Student: The target is a DUF4406 domain-containing protein from Helicobacter: MMIFVSSPYAAVLSSIKDEAEALSTITSLALDGCKAVVDMGYIPLSPVLAFEGVYNERTQRDCAIGASLEMLKKCDAIYIVRSPYNEYSQGMILEKELATRLNMLIYEGVRNGNTRL

The starting binder is a nanobody: QVQLVESGGGSVQAGGSLRLSCVASGDTFRLKIMGWFRQAPGKEREGVAALVTGFGLTYYADSVKGRFTVSLDNAKNTVYLQMNSLKPEDTALYYCAAMSSYTTDPLNPSLYSYWGQGTQVTVSA

Folding the sequences together gives this model.
Amino acid sequence: MMIFVSSPYAAVLSSIKDEAEALSTITSLALDGCKAVVDMGYIPLSPVLAFEGVYNERTQRDCAIGASLEMLKKCDAIYIVRSPYNEYSQGMILEKELATRLNMLIYEGVRNGNTRL
Amino acid sequence: QVQLVESGGGSVQAGGSLRLSCVASGDTFRLKIMGWFRQAPGKEREGVAALVTGFGLTYYADSVKGRFTVSLDNAKNTVYLQMNSLKPEDTALYYCAAMSSYTTDPLNPSLYSYWGQGTQVTVSA
């Protein structure tokens, strides 16, 4: 099973003033999600980690969102990293809406505390 | 760089149906969301339906849910609004609109960059 790891990017950048700290938080959340998927015995796919250095977030954010949604369509399930940024993360909201429309299994949690929805 | 041309408006009696069409031309591959908006005389423009291109995500105003259906024909670059069980309160000038960005608020007209000139729908009692 290949599981899409949904985690925040732009919402973290807008919430944490220090860019280095924001980028570290973004990477840490994505890595935590990927490691949780591996602990479940499945193959993680994180658009955040996969697109690092590929899309300019300031000028190509919509390209990154669209590519993430296409990537989700190729996965068997979605794992949503639980964080304080989720409810205003546009990309994560759209990813969850698409996963719901596709009747995908939805997991949600933090590393060591996963919950199947 | 994008032109939107609506058609299919007209007059019908209450309970009738109409299908609106909107042909998009120009730099259309960058369009992420296409929507239908309406404006009755003396009222503000309001969102009716919207579609996220390529993913089948659709959004509807509560007042039209179950009666209206938005769809896209990618081969023709045409978005449709199928309007069934029409009511006199559906009488308005209907606009096609498009935007090049994703949003979770796709019925908000202020987010749209491209607009058609509108097609009139009149529903008589």
């Amino acid at each position: 099973m290949m599981i899409f790891v949904s985690s925040p990017y732009a919402a973290v950048l807008s919430s944490i003033k220090d860019e280095a700290e924001a980028l570290s938080t973004i990477t840490s959340l994505a890595l935590d999600g990927c490691k949780a998927v591996v602990d479940m015995g499945y193959i993680p796919l994180s658009p955040v980690l996969a697109f690092e250095g590929v899309y300019n977030e300031r000028t190509q954010r919509d390209c990154a969102i669209g590519a993430s949604l296409e990537m989700l369509k190729k996965c068997d399930a979605i794992y949503i990293v639980r964080s304080p940024y989720n409810e205003y993360s546009q990309g994560m909201i759209l990813e969850k809406e698409l996963a719901t429309r596709l009747n995908m299994l939805i997991y949600e949690g933090v590393r060591n505390g996963n919950t199947r929805l | 760089q994008v032109q939107l041309v609506e058609s299919g408006g007209g007059s019908v009696q209450a309970g009738g149906s109409l299908r609106l069409s909107c042909v998009a031309s120009g730099d259309t591959f960058r369009l992420k969301i296409m929507g239908w908006f309406r404006q009755a005389p003396g009222k503000e423009r309001e969102g009716v339906a919207a579609l996220v291109t390529g993913f089948g995500l659709t959004y509807y105003a509560d007042s039209v849910k179950g009666r209206f259906t938005v769809s896209l024909d990618n081969a023709k670059n045409t978005v449709y609004l199928q309007m069934n069980s029409l009511k006199p309160e559906d009488t308005a000038l209907y606009y096609c609109a498009a935007m090049s960005s994703y949003t979770t608020d796709p019925l908000n007209p202020s987010l749209y960059s491209y607009w058609g000139q509108g097609t009139q729908v009149t529903v008589s009692a």

What is the site like?

Tutor: It is helical. Numbering each chain sequentially, target Ile65, Leu69, Ile93, Leu94 and Leu98 provide hydrophobic surface among polar residues such as Asp62, Gln90, Glu97 and Arg101. The binder meets it with CDR2 and CDR3. All structures here are computed models, and all binding outcomes are predictions from them.

Student: In CDR2, binder Leu57 rests against target Glu97 and Arg101. Is L57M better, worse or the same?

Tutor: Better, by prediction, so it becomes the parent sequence. Met57 packs against target Glu97 and Leu98, its flexible chain perhaps reaching hydrophobic surface more easily.

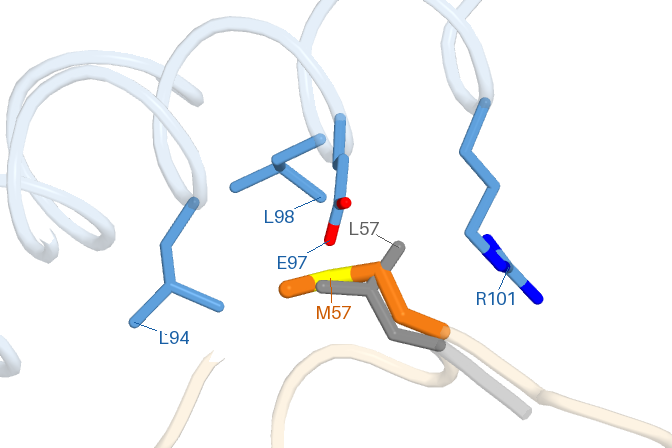
L57M beside target Leu94, Glu97, Leu98 and Arg101, with the old side chain gray, the new one orange and target residues blue. Throughout, dashed lines are the polar contacts of just the one model drawn; the text counts only contacts that most of the models share.

Student: Binder Thr58 has no steady contact, while Ser101 in CDR3 hydrogen-bonds to target Asp62. Are T58D and S101T together worth it?

Tutor: Probably; a gain is predicted, and both carry forward. Asp58 forms a salt bridge and backbone hydrogen bond with target Arg101, which Met57 now touches too, and Thr101 packs against Asp62. Binder Gly56 and Tyr59 lose their hydrogen bonds. Charge pairing may compensate, but neither substitution is tested alone.

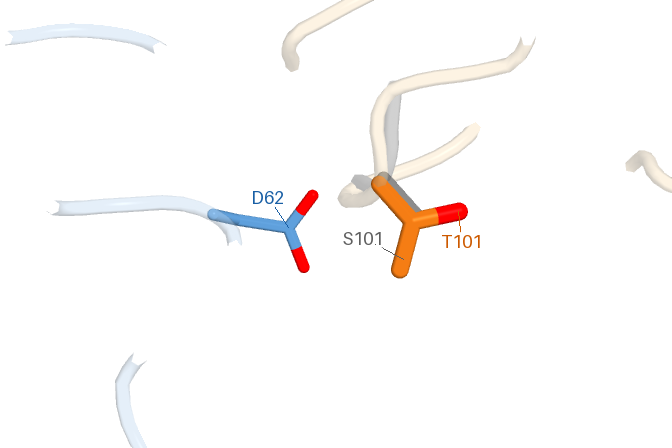
S101T beside target Asp62.

Student: Binder Tyr59 now only grazes target Leu94, Glu97 and Arg101. Does Y59W improve things?

Tutor: It appears not; predicted binding worsens sharply. Trp59 packs against Leu94, so the contacts don't explain the drop. Its larger ring may fit poorly.

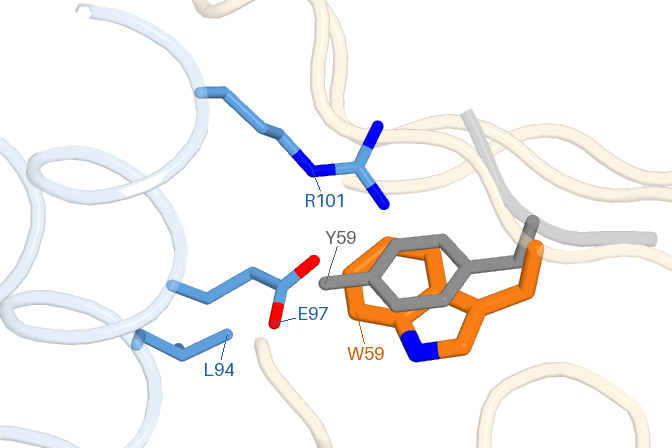
Y59W beside target Leu94, Glu97 and Arg101.

Student: Binder Tyr102 lies against target Asp62, Ile65, Gly66 and Leu94, its backbone hydrogen-bonding to Asp62. Thr103 brushes Gln90 and Leu94. Would Y102I with T103V outcompete the parent sequence?

Tutor: No, it is predicted to lose heavily. The binder shifts: Ile102 sits on target Gln90, Ile93 and Leu94, and Val103 skims Ile93. Binder Phe55 trades Glu70, Lys73 and Leu98 for Ile65 and Leu94. Losing the ring may unseat the loop, though both substitutions could contribute.

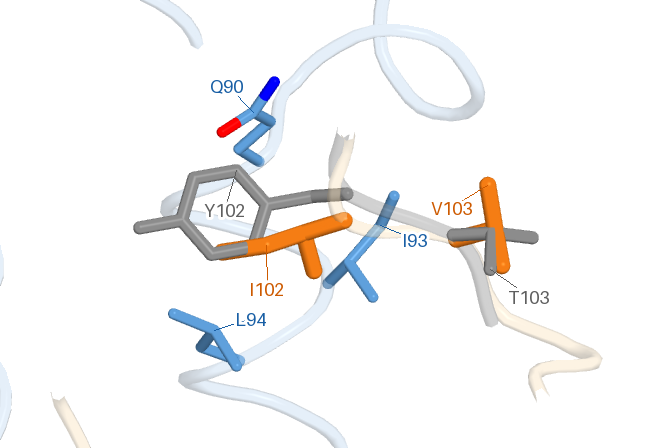
Y102I and T103V beside target Gln90, Ile93 and Leu94, with the old binder laid onto the new pose.

Student: Is Y59Q with T101K deleterious? They replace the lightly touching Tyr59 and the threonine against target Asp62.

Tutor: Yes, deleterious in the model. Gln59 makes no lasting contact, and Lys101 packs against Asp62 without a salt bridge, despite their opposite charges. Binder Gly56 regains its hydrogen bond to target Arg101, apparently not enough to compensate.

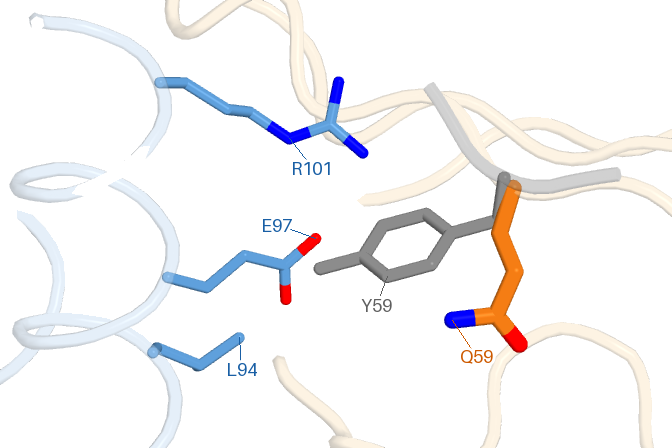
Y59Q beside target Leu94, Glu97 and Arg101.

Student: How would you categorise Y59N, at that same tyrosine on the fringe of the site?

Tutor: Affinity-reducing, by prediction. Asn59 only skims target Glu97 and Arg101. Since larger and smaller replacements both fare worse, tyrosine's shape may matter more than its sparse contacts suggest.

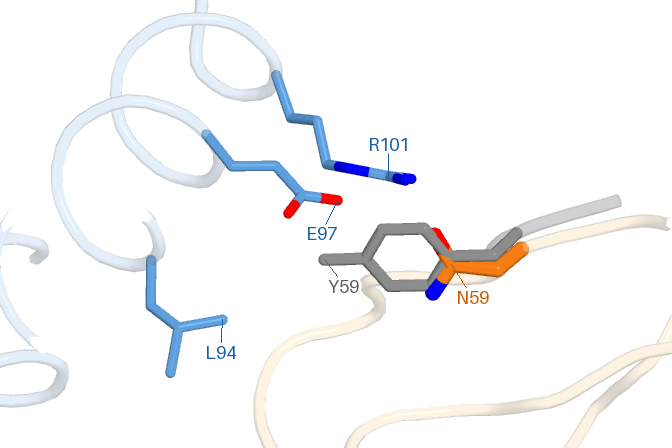
Y59N beside target Leu94, Glu97 and Arg101.

Student: Binder Met57 packs against target Glu97, Leu98 and Arg101. How does M57W compare with the parent sequence?

Tutor: It is predicted to be far worse. No reliable binding arrangement emerges, so contacts cannot be read. A rigid indole may be too bulky here.

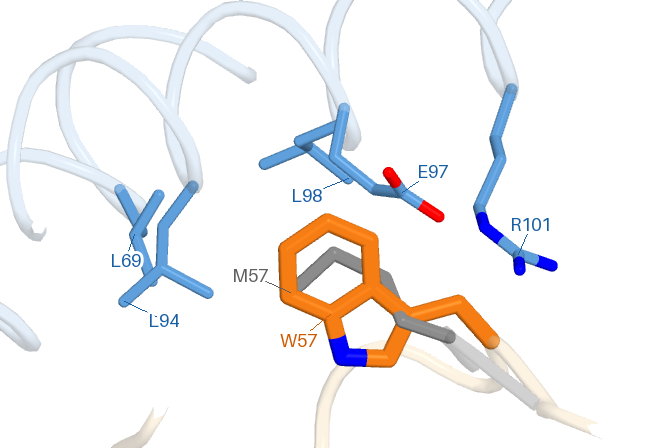
M57W with target Leu69, Leu94, Glu97, Leu98 and Arg101.

Student: M57L with D58T reverts that methionine and the aspartate paired with target Arg101. Worth it?

Tutor: Probably not; binding is predicted to fall. Leu57 touches the same residues as methionine, and binder Gly56 and Tyr59 recover their hydrogen bonds, but Thr58 has no steady partner. The missing salt bridge and the return to leucine may both cost something.

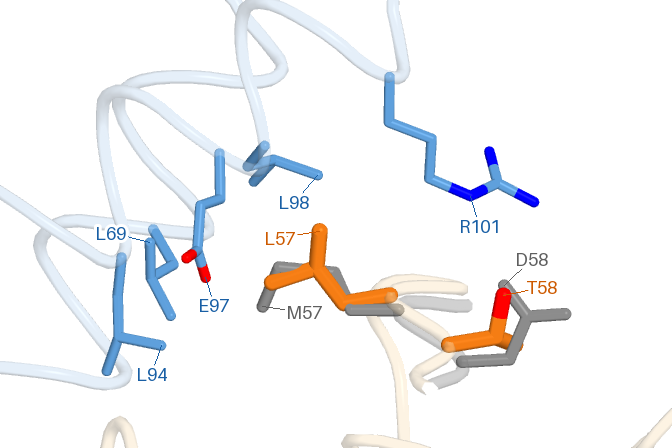
M57L and D58T with target Leu69, Leu94, Glu97, Leu98 and Arg101.

Student: Binder Tyr102 spans target Asp62, Ile65, Gly66 and Leu94. Is the binder improved by Y102W?

Tutor: It appears not; modelled binding worsens. Trp102 keeps that packing, adds Leu69, and hydrogen-bonds to the backbone of Asp62, while its own backbone bond moves from Asp62 to Gln90. These contacts don't explain the loss, though extra bulk might strain the loop.

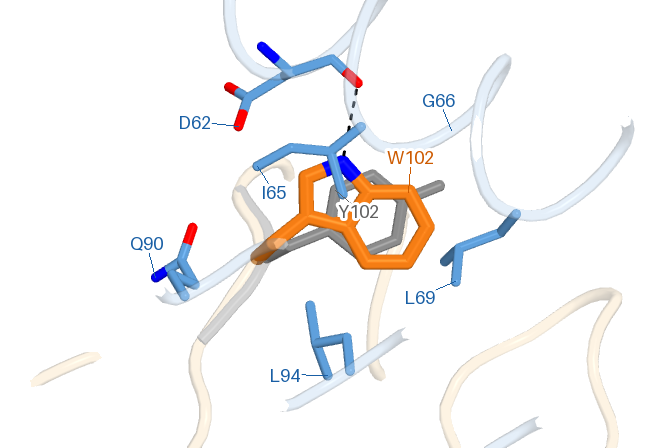
Y102W beside target Asp62, Ile65, Gly66, Leu69, Gln90 and Leu94.

Student: Binder Met57 sits on target Glu97, Leu98 and Arg101, and Ser100 hardly reaches Asp62. Would M57Y with S100H outcompete the parent sequence?

Tutor: No, it is expected to lose by a wide margin, and the model finds no convincing placement. As with tryptophan, a ring may crowd position 57, but His100 could share the blame.

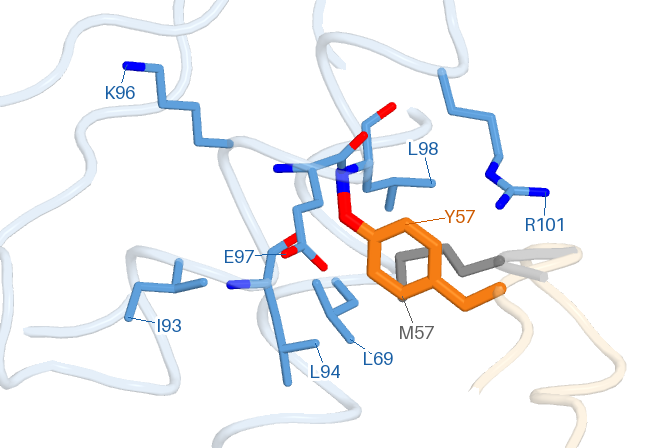
M57Y with target Leu69, Ile93, Leu94, Lys96, Glu97, Leu98 and Arg101.

Student: Is Y102F with T104Y deleterious? Binder Tyr102 covers the patch around target Ile65, and Thr104 contacts Gln90, Ile93 and Leu94.

Tutor: Yes, it is predicted to be. Phe102 preserves tyrosine's contacts, whereas Tyr104 keeps Gln90 and Ile93 but loses Leu94. That suggests poor fit at 104, although the missing hydroxyl at 102 may also matter.

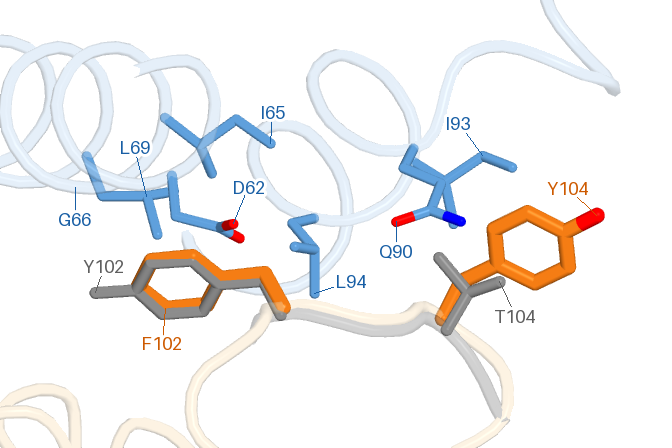
Y102F and T104Y beside target Asp62, Ile65, Gly66, Leu69, Gln90, Ile93 and Leu94.

Student: Binder Phe55 lies across target Gly66, Leu69, Glu70, Lys73 and Leu98. Which category fits F55M?

Tutor: Affinity-reducing, as computed. Met55 retains only Leu69 and Glu70, and hydrogen bonds gained from binder Gly54 to target Lys73 and Tyr59 to Glu97 don't rescue it. A flat ring probably covers this surface better.

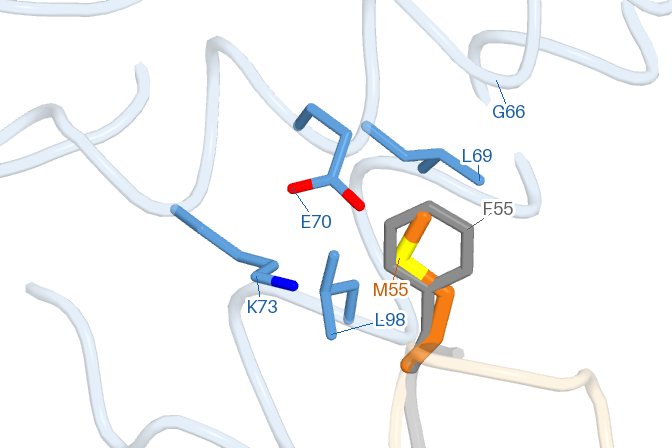
F55M beside target Gly66, Leu69, Glu70, Lys73 and Leu98.

Student: F55L with Y59I replaces that broadly packed ring and the peripheral tyrosine. Better, worse or the same?

Tutor: Much worse, by prediction, with no dependable model of the complex. Losing both rings may remove too much support, but their shares cannot be separated.

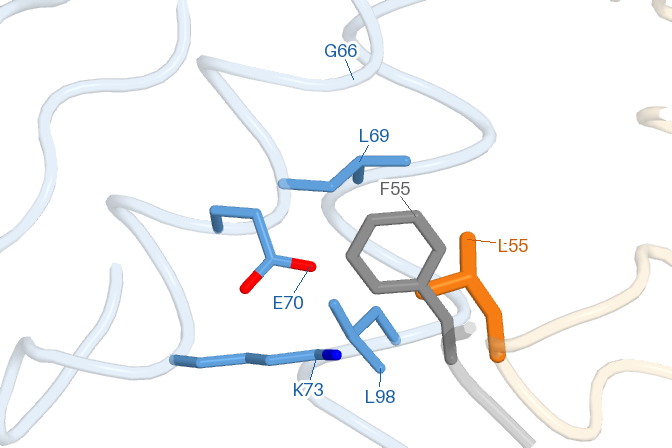
F55L with target Gly66, Leu69, Glu70, Lys73 and Leu98.

Student: Binder Thr53 in CDR2 has no steady contact, and Thr104 meets target Gln90, Ile93 and Leu94. Is T53I with T104V worth it?

Tutor: Probably, yes. Binding is predicted to improve, making this mutant the parent sequence. Val104 keeps that packing and adds a backbone hydrogen bond to Gln90. Exchanging hydroxyl for methyl plausibly suits the hydrophobic neighbours. Ile53 stays clear of the target but could help by shaping its loop.

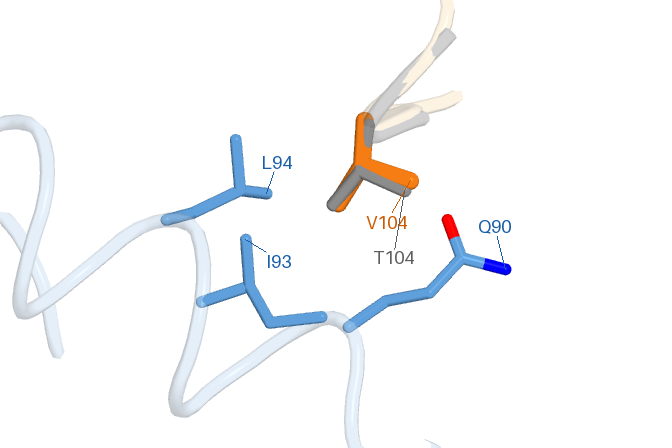
T104V beside target Gln90, Ile93 and Leu94.

Student: Neither binder Phe29 in CDR1 nor Val52 in CDR2 steadily touches the target. Does F29S with V52I improve the binder?

Tutor: It appears not; predicted binding is about the same, so the parent sequence stays. Ser29 remains out of contact, Ile52 just brushes target Leu94, and binder Tyr59 regains its hydrogen bond to Glu97. Both positions are probably peripheral.

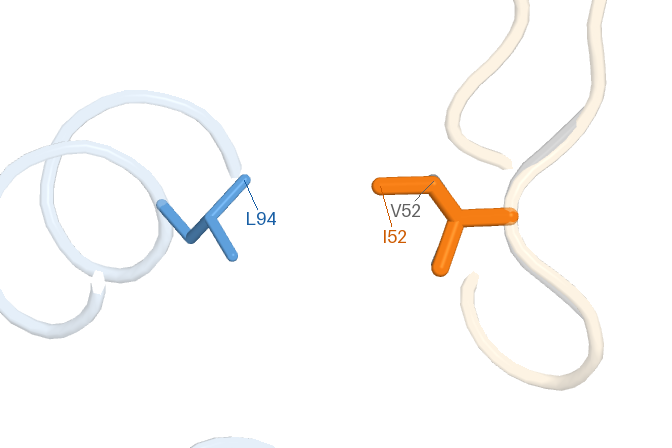
V52I beside target Leu94.

Student: Which design comes out best?

Tutor: The mutant carrying T53I, L57M, T58D, S101T and T104V, predicted to bind far better than the start, with a confidently modelled interface: QVQLVESGGGSVQAGGSLRLSCVASGDTFRLKIMGWFRQAPGKEREGVAALVIGFGMDYYADSVKGRFTVSLDNAKNTVYLQMNSLKPEDTALYYCAAMSTYTVDPLNPSLYSYWGQGTQVTVSA

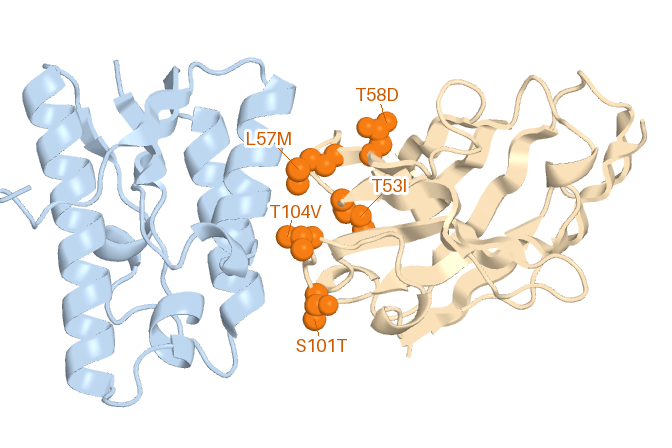
The final complex, with the target pale blue, the binder pale orange and side chains differing from the start as orange spheres.

Student: What does this target want from a binder?

Tutor: The predictions favor binder Phe55 over target Leu69 and Leu98, and Tyr102 over Ile65, Gly66 and Leu94. They prefer flexible Met57 beside Leu98 and retain Tyr59 at the edge. With less certainty, because these arrive in paired substitutions, they favor acidic Asp58 against target Arg101, compact Thr101 against Asp62, and small, hydrophobic Val104 against Ile93 and Leu94. They disfavor rings at binder position 57, tryptophan at 59 or 102, and giving up the rings at 55, 59 or 102, even when new contacts appear.